Mutations in a minibinder designed against a Nocardiopsaceae SAF domain-containing protein

The target was a SAF domain-containing protein from Nocardiopsaceae, possibly a single domain of it: MRVINLTPHEVRVVDEEARVIRTWPSAPRPARVEAARVPLRDLDGIPLMAERRTRAANLPEPRAGVWFIVSSVVSSAHPERGDLLVPSDLVRDGRGVVTACRSFVVVSDSVCGARPLPLASTAPG

The starting binder had 89 residues: GLEAWDPEDDDWGFLAFARGRRAHLYLVPRSLLGKSPDEMIEESRKLSPEERRRFLRTLRSAIRRARERGATRPFVVRSPEEALRLRRQ

Structure prediction before any mutation:
Amino acid sequence: MRVINLTPHEVRVVDEEARVIRTWPSAPRPARVEAARVPLRDLDGIPLMAERRTRAANLPEPRAGVWFIVSSVVSSAHPERGDLLVPSDLVRDGRGVVTACRSFVVVSDSVCGARPLPLASTAPG
Amino acid sequence: GLEAWDPEDDDWGFLAFARGRRAHLYLVPRSLLGKSPDEMIEESRKLSPEERRRFLRTLRSAIRRARERGATRPFVVRSPEEALRLRRQ
């Protein structure tokens, strides 16, 4: 299994006792989506704004056997990608600062939970 | 390039719980890949008592959260392609 952390922060995974299981340092060029607001035409004197969303910068094409850790914003910009891990079940310190996660979530059009894979999918029985 | 930041990690895999477009993935030791939860419990007897207790608590918590999210069965994947390929079959 290969995991590349494309967030600007170290990702630390902990168990239920908050013991560190695994840490991934941030890669040199984190993936990022620039969001710009552009004015739309006013509607009866009410200003309307649209968010212009772009594809993520520094997001590599899918690679065989590779997961990429990304922010939720990057994941949302690429709903077609099933290889993007977003830190989930976040752990916070006493000041509310995120210090770790307990899991990841993948949100993608290519993920389907209606029929989960068998745990022994590579072996009979 | 990315290979310099792409350390191969053969010691871990993901236990995935999926519903709809979402899958929640938990790190599990490689020795447990391809095993059912019951088989994982049995295999965990090879761990030290502390490691076994820690693993079983993590597994029970993951199963509980999956049930709360409406996932019906867990599955284990090593890579994104493995998960996608099996669902399309």

Nothing was measured in the laboratory, and all structures and effects on binding were computed.

The first design carried Arg21Lys, in a binder loop. Arg21 lay against target Ser108, shared a backbone hydrogen bond with it and formed a salt bridge with target Asp109. Predicted affinity was higher, and the mutation was kept. Lys21 retained only the backbone bond, while binder Asp6 gained a salt bridge with target Arg22 and binder Asp9 a hydrogen bond to target Trp24. The Asp109 pairing thus seemed dispensable, although the local contacts did not explain the gain.

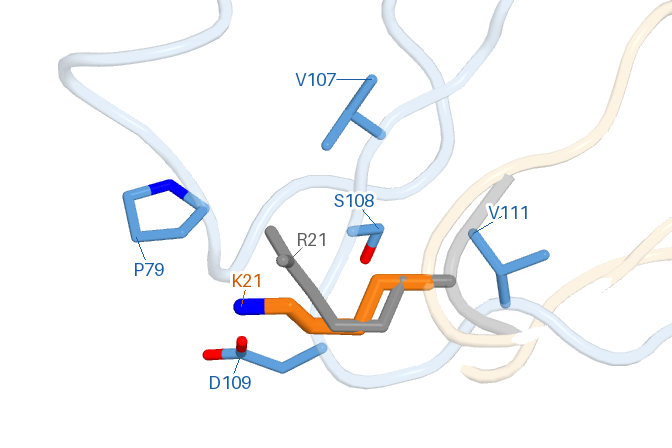
Arg21Lys near target Ser108 and Asp109, with the old side chain in gray, the new one in orange and target residues in blue. Only one of the repeated predictions is pictured each time, with dashes for its possible hydrogen bonds; the text goes by what most predictions agree on, which may be fewer bonds.

Leu15Ile altered a position in the binder's first strand that had no lasting contact with the target. The design ranked lower than the best design so far and was dropped. Ile15 made no regular contact either, and binder Asp10 lost a hydrogen bond to the backbone of target Met1. Branching closer to the backbone may have disturbed the binder's own packing.

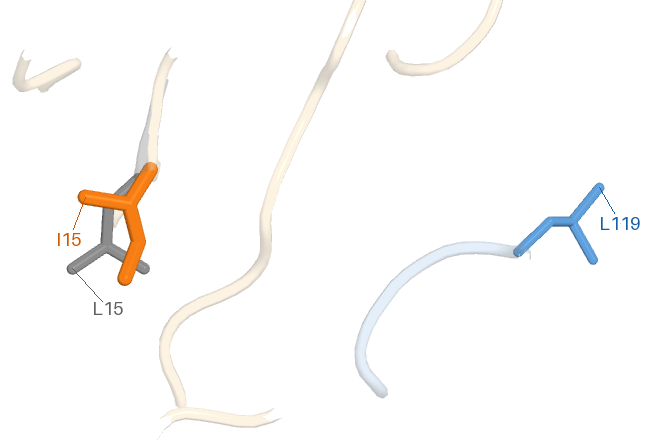
Leu15Ile with target Leu119.

The next design combined Leu25Ile/Glu81Tyr/Ala83Val. Leu25, in the second strand, rested on target Trp67 and Val106 and shared a backbone hydrogen bond with target Phe104. In the fourth helix, Glu81 touched target Ala64 and hydrogen-bonded to the Gly65 backbone, while Ala83 grazed target Trp67 and Cys112. The combination was computed to be unfavorable and was discarded. Ile25 kept the leucine's contacts and leaned on target Phe104, which binder Phe14 no longer touched. Val83 met target Trp67 and Gly82, but Tyr81 merely brushed target Pro62. Losing the glutamate's hydrogen bond may have mattered, though no single mutation could be blamed.

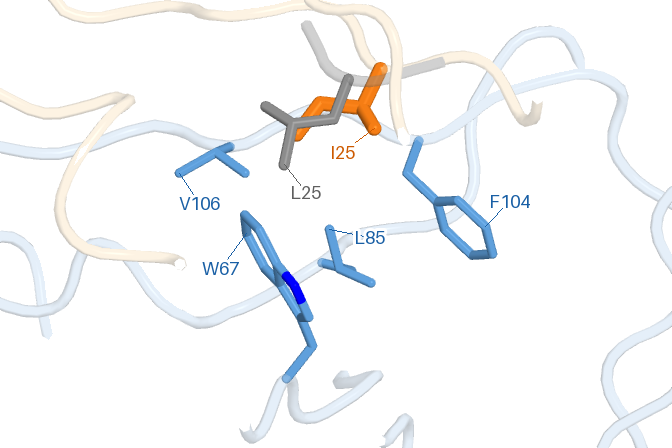
Leu25Ile with target Trp67, Leu85, Phe104 and Val106.

Arg22Lys changed a second-strand residue lying across target Val105 and Val107. Predicted affinity was essentially unchanged, and the mutation was not adopted from this design. Lys22 touched both valines, probably because either side chain offers a long aliphatic stem to this nonpolar surface.

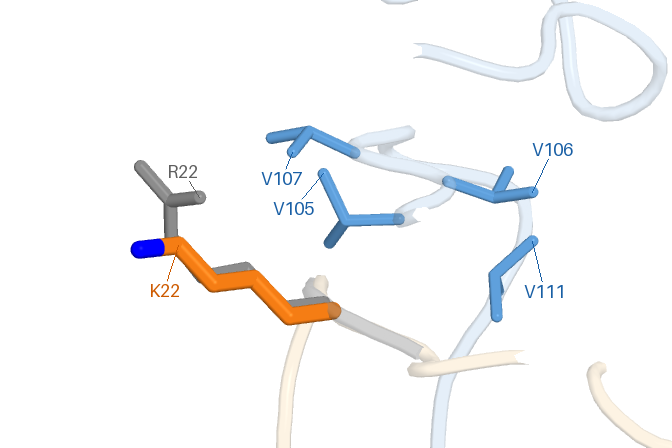
Arg22Lys beside target Val105 and Val107.

Phe14Pro replaced a first-strand ring nestled among target Met1, Trp67, Leu85 and Phe104. It was predicted to be severely damaging and was rejected. The binder could no longer be placed reliably on the target. Proline lacks both the ring's bulk and a backbone NH, so it probably left a hydrophobic pocket empty and disrupted the strand as well.

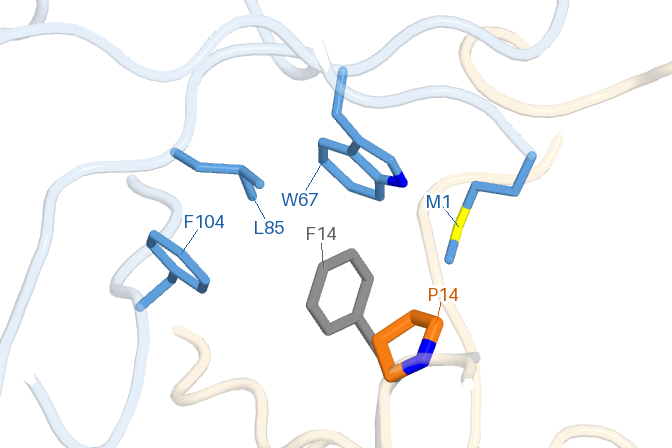
Phe14Pro with target Met1, Trp67, Leu85 and Phe104.

Leu25Lys put a charge where leucine met target Trp67 and Val106. This design was inferior by the score, so leucine stayed. Lys25 kept the backbone bond to target Phe104 and touched target Trp67 and Leu85, but lost Val106. The cost of placing an ammonium group among nonpolar side chains was a likely cause.

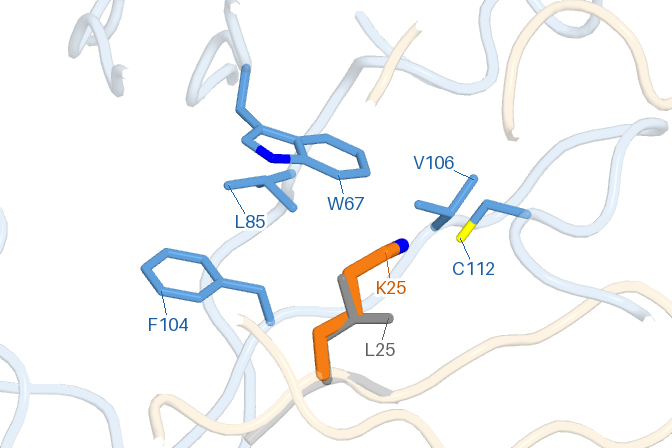
Leu25Lys with target Trp67, Leu85, Phe104 and Val106.

Trp5Tyr lay in the binder's opening loop, where the tryptophan touched target Arg2 in the best design so far. The mutation was predicted to be tolerated but was not kept. Tyr5 settled against target Ala27 and Pro28 instead, suggesting a loosely positioned loop with more than one place for an aromatic ring.

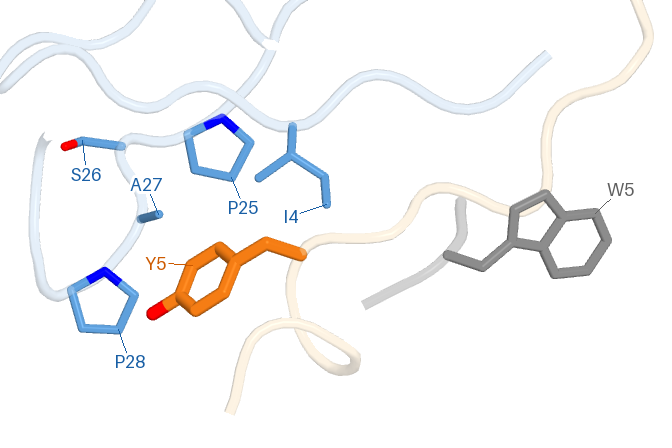
Trp5Tyr near target Ala27 and Pro28, with the old binder superposed on the new pose.

Phe75Asn removed a third-strand ring that had no persistent target contact in the best design so far. The design ranked about level and was set aside. Asn75 also stayed clear of the target, consistent with this position contributing little to the interface.

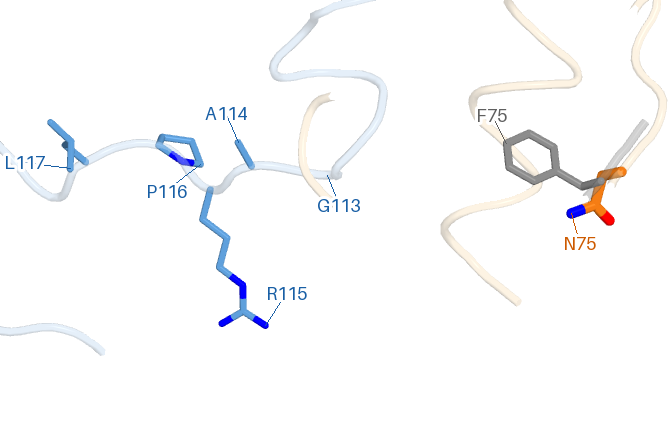
Phe75Asn with target Arg115, Pro116 and Leu117.

Arg85Leu, in the fourth helix, exchanged a residue that did not regularly touch the target. It was computed to be neutral and was not retained. Leu85 found no partner either, so its added hydrophobicity apparently went unused.

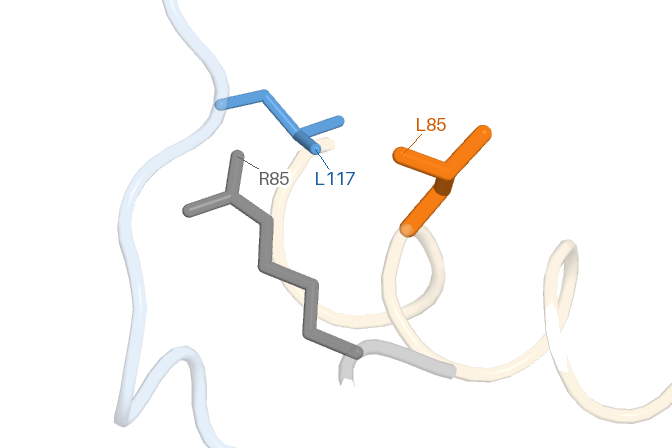
Arg85Leu with target Leu117, the old binder overlaid on the new pose.

Gly13Ala/Arg22Lys/Ala71Glu came next. Gly13, in the first strand, skimmed target Met1, binder Arg22 lay across target Val105 and Val107, and the loop residue Ala71 had no stable target contact. The design was superior by the score, and all three mutations were carried forward. Ala13 still only skimmed Met1, Lys22 kept Val107 alone, and Glu71 gained no partner, while contacts near the binder's N-terminus rearranged. These changes offered no clear explanation. Arg22Lys had been neutral by itself, so the gain probably involved one or both of the other mutations.

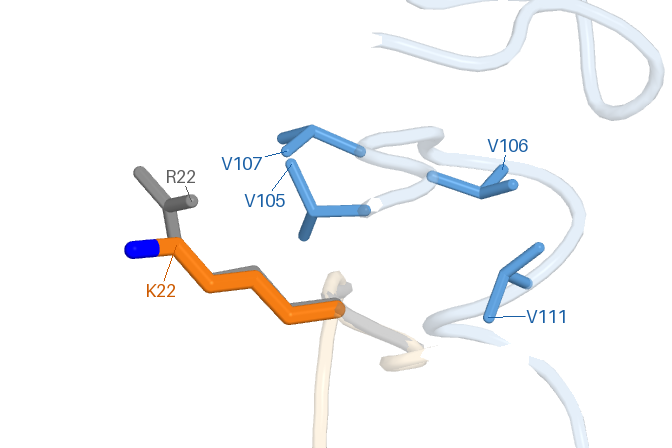
Arg22Lys in the triple mutant, beside target Val105 and Val107.

Arg69Phe replaced a third-helix residue that formed a salt bridge with target Asp89. Predicted affinity hardly moved, and the arginine was left in place. Phe69 did not engage the target, and binder Arg65 lost its salt bridge with target Glu16. These charge pairs may have been worth little, or new contacts elsewhere, such as binder Phe14 with target Val3, may have compensated.

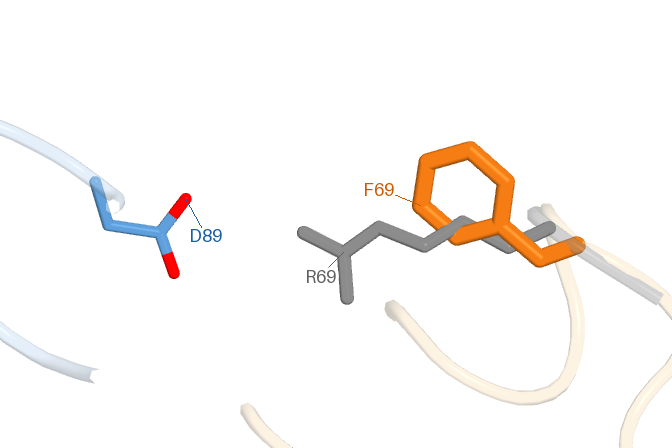
Arg69Phe with target Asp89.

Arg88His, in the fourth helix, changed a residue in marginal contact with target Arg115. The design ranked alongside the best design so far and did not replace it. His88 touched target Ala114 and hydrogen-bonded to the Arg115 backbone, but binder Arg78 lost a backbone hydrogen bond to target Trp67. The gain and loss may have canceled.

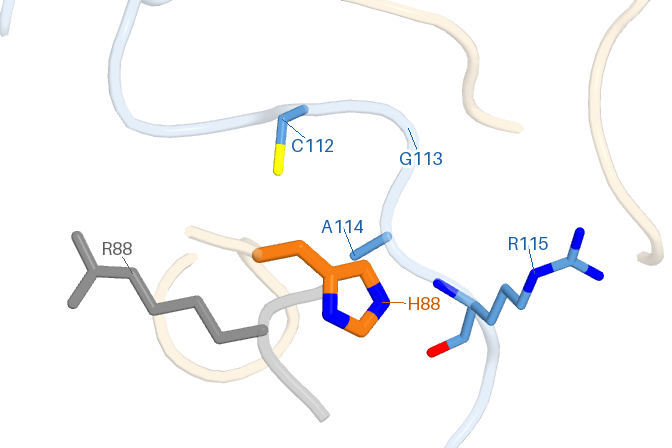
Arg88His near target Ala114 and Arg115, with the old binder superposed on the new pose.

His24Lys altered a second-strand residue resting on target Val105. It was predicted to be tolerated, without benefit, and was not adopted. Lys24 kept that contact, reached target Ser103 and formed a salt bridge with target Asp89. Binder Arg69 lost its own bridge to Asp89, so the aspartate seemed simply to have changed partners.

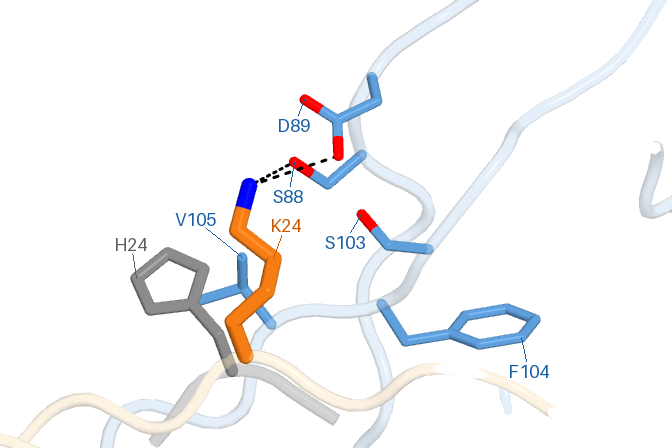
His24Lys with target Asp89, Ser103 and Val105.

Leu25Trp introduced the largest side chain at the position facing target Trp67 and Val106. The design was far inferior by the score and was discarded. No dependable binding arrangement emerged. The indole was probably too bulky for the space, and crowding here could have pried apart the backbone pairing with target Phe104.

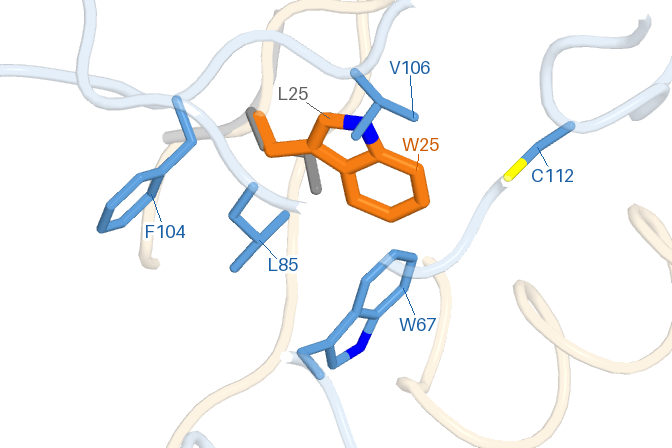
Leu25Trp with target Trp67, Leu85, Phe104 and Val106.

Arg54Lys changed a third-helix residue that lay against target Arg19 despite their like charges. The computed effect was negligible, and arginine remained. Lys54 no longer rested on Arg19 but stayed close to it, presumably leaving the electrostatics much the same.

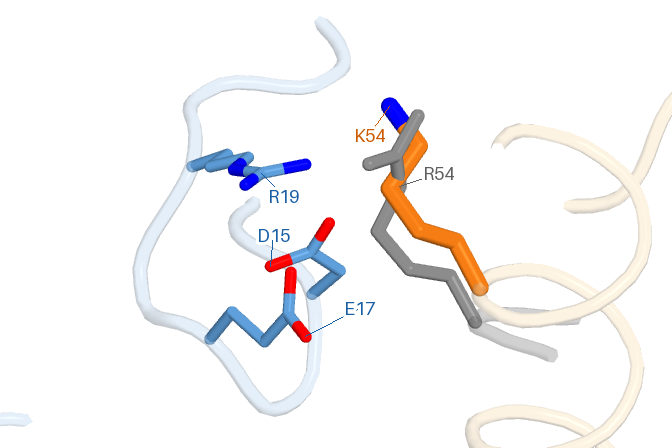
Arg54Lys near target Asp15, Glu17 and Arg19.

The following design carried Asp9Thr/Arg54Asp/Arg88Leu. Asp9, in the first helix, shared a backbone hydrogen bond with target Met1 and a salt bridge with target Arg22. Binder Arg54 adjoined target Arg19, and binder Arg88 brushed target Arg115. Predicted affinity was much lower, and none of the mutations was kept. Asp54 formed a salt bridge with Arg19, but Thr9 only grazed Met1, Leu88 had no regular partner, and binder Trp5 and Asp6 lost contacts. The N-terminal segment may have lost its anchor, or Asp54 may have been repelled by target Asp15 and Glu17; the effects could not be separated.

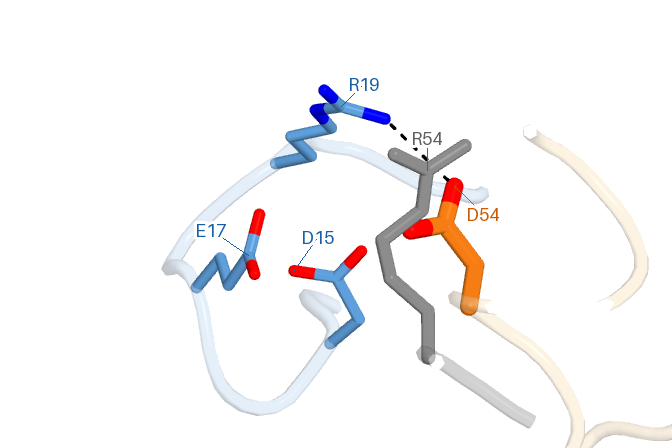
Arg54Asp near target Asp15, Glu17 and Arg19.

Arg57Asn shortened a third-helix residue that touched target Glu16 and formed a salt bridge with target Glu17. It was predicted to be advantageous and entered the best design so far. Asn57 hydrogen-bonded to Glu17, and binder Arg54 took over the salt bridge. The smaller neutral side chain may have eased crowding among the helix's arginines and let Glu17 engage both residues.

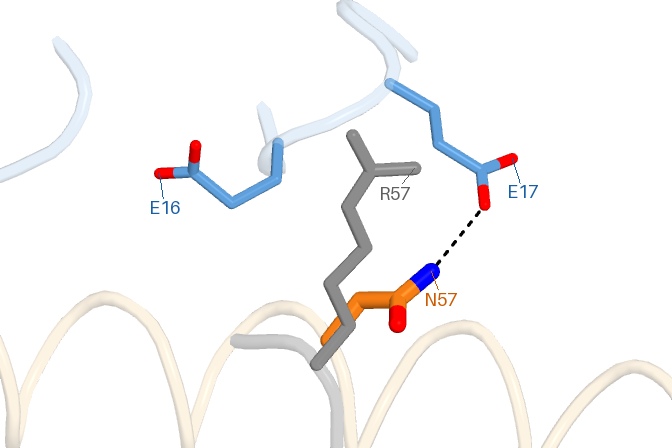
Arg57Asn with target Glu16 and Glu17.

Leu25Phe placed a benzene ring where leucine contacted target Trp67 and Val106. The design ranked higher, and the mutation was kept. Phe25 preserved both contacts and the backbone bond to target Phe104, while binder Asp6 and Glu8 gained salt bridges with target Arg22. The flat nonpolar ring probably filled the site better than leucine, without the charge of lysine or the excess bulk of tryptophan.

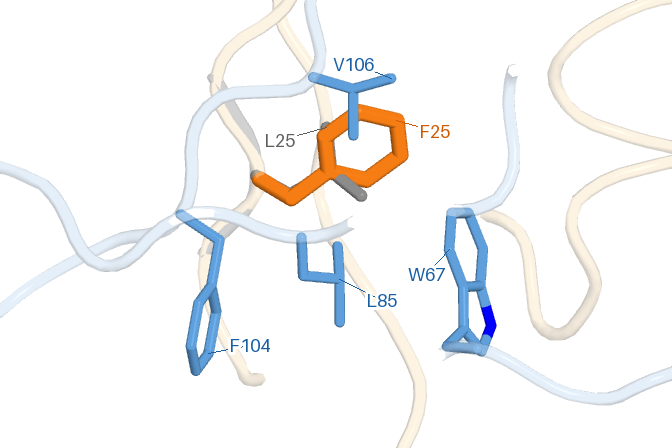
Leu25Phe with target Trp67, Leu85, Phe104 and Val106.

The best design overall carried Gly13Ala/Arg21Lys/Arg22Lys/Leu25Phe/Arg57Asn/Ala71Glu. It ranked far higher than the starting binder, and its interface was predicted with confidence.

Its sequence was: GLEAWDPEDDDWAFLAFARGKKAHFYLVPRSLLGKSPDEMIEESRKLSPEERRRFLNTLRSAIRRARERGETRPFVVRSPEEALRLRRQ

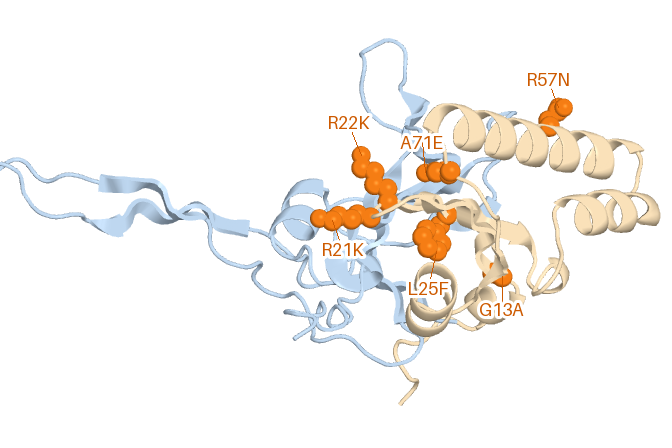
The final complex, with the target in pale blue, the binder in pale orange and side chains differing from the start as orange spheres.

Taken together, the predictions favored a binder strand paired through the backbones of residues 21, 23 and 25 with target Ser108, Val106 and Phe104. Beside it, phenylalanines at binder positions 14 and 25 covered the hydrophobic patch around target Trp67. Around this core, the preferred design had lysine at 21, a long side chain at 22 over target Val107, and asparagine at 57 with arginine at 54 facing target Glu17. Acidic binder residues at 6, 8 and 9 met target Arg22, although their individual worth was not established. Binder positions 5, 24, 69, 75, 85 and 88 each tolerated a substitution, and a new salt bridge did not by itself signal higher predicted affinity. The predictions argued most strongly against proline at 14, tryptophan at 25 and the Asp9Thr/Arg54Asp/Arg88Leu combination, and also against lysine at 25, isoleucine at 15 and Leu25Ile/Glu81Tyr/Ala83Val.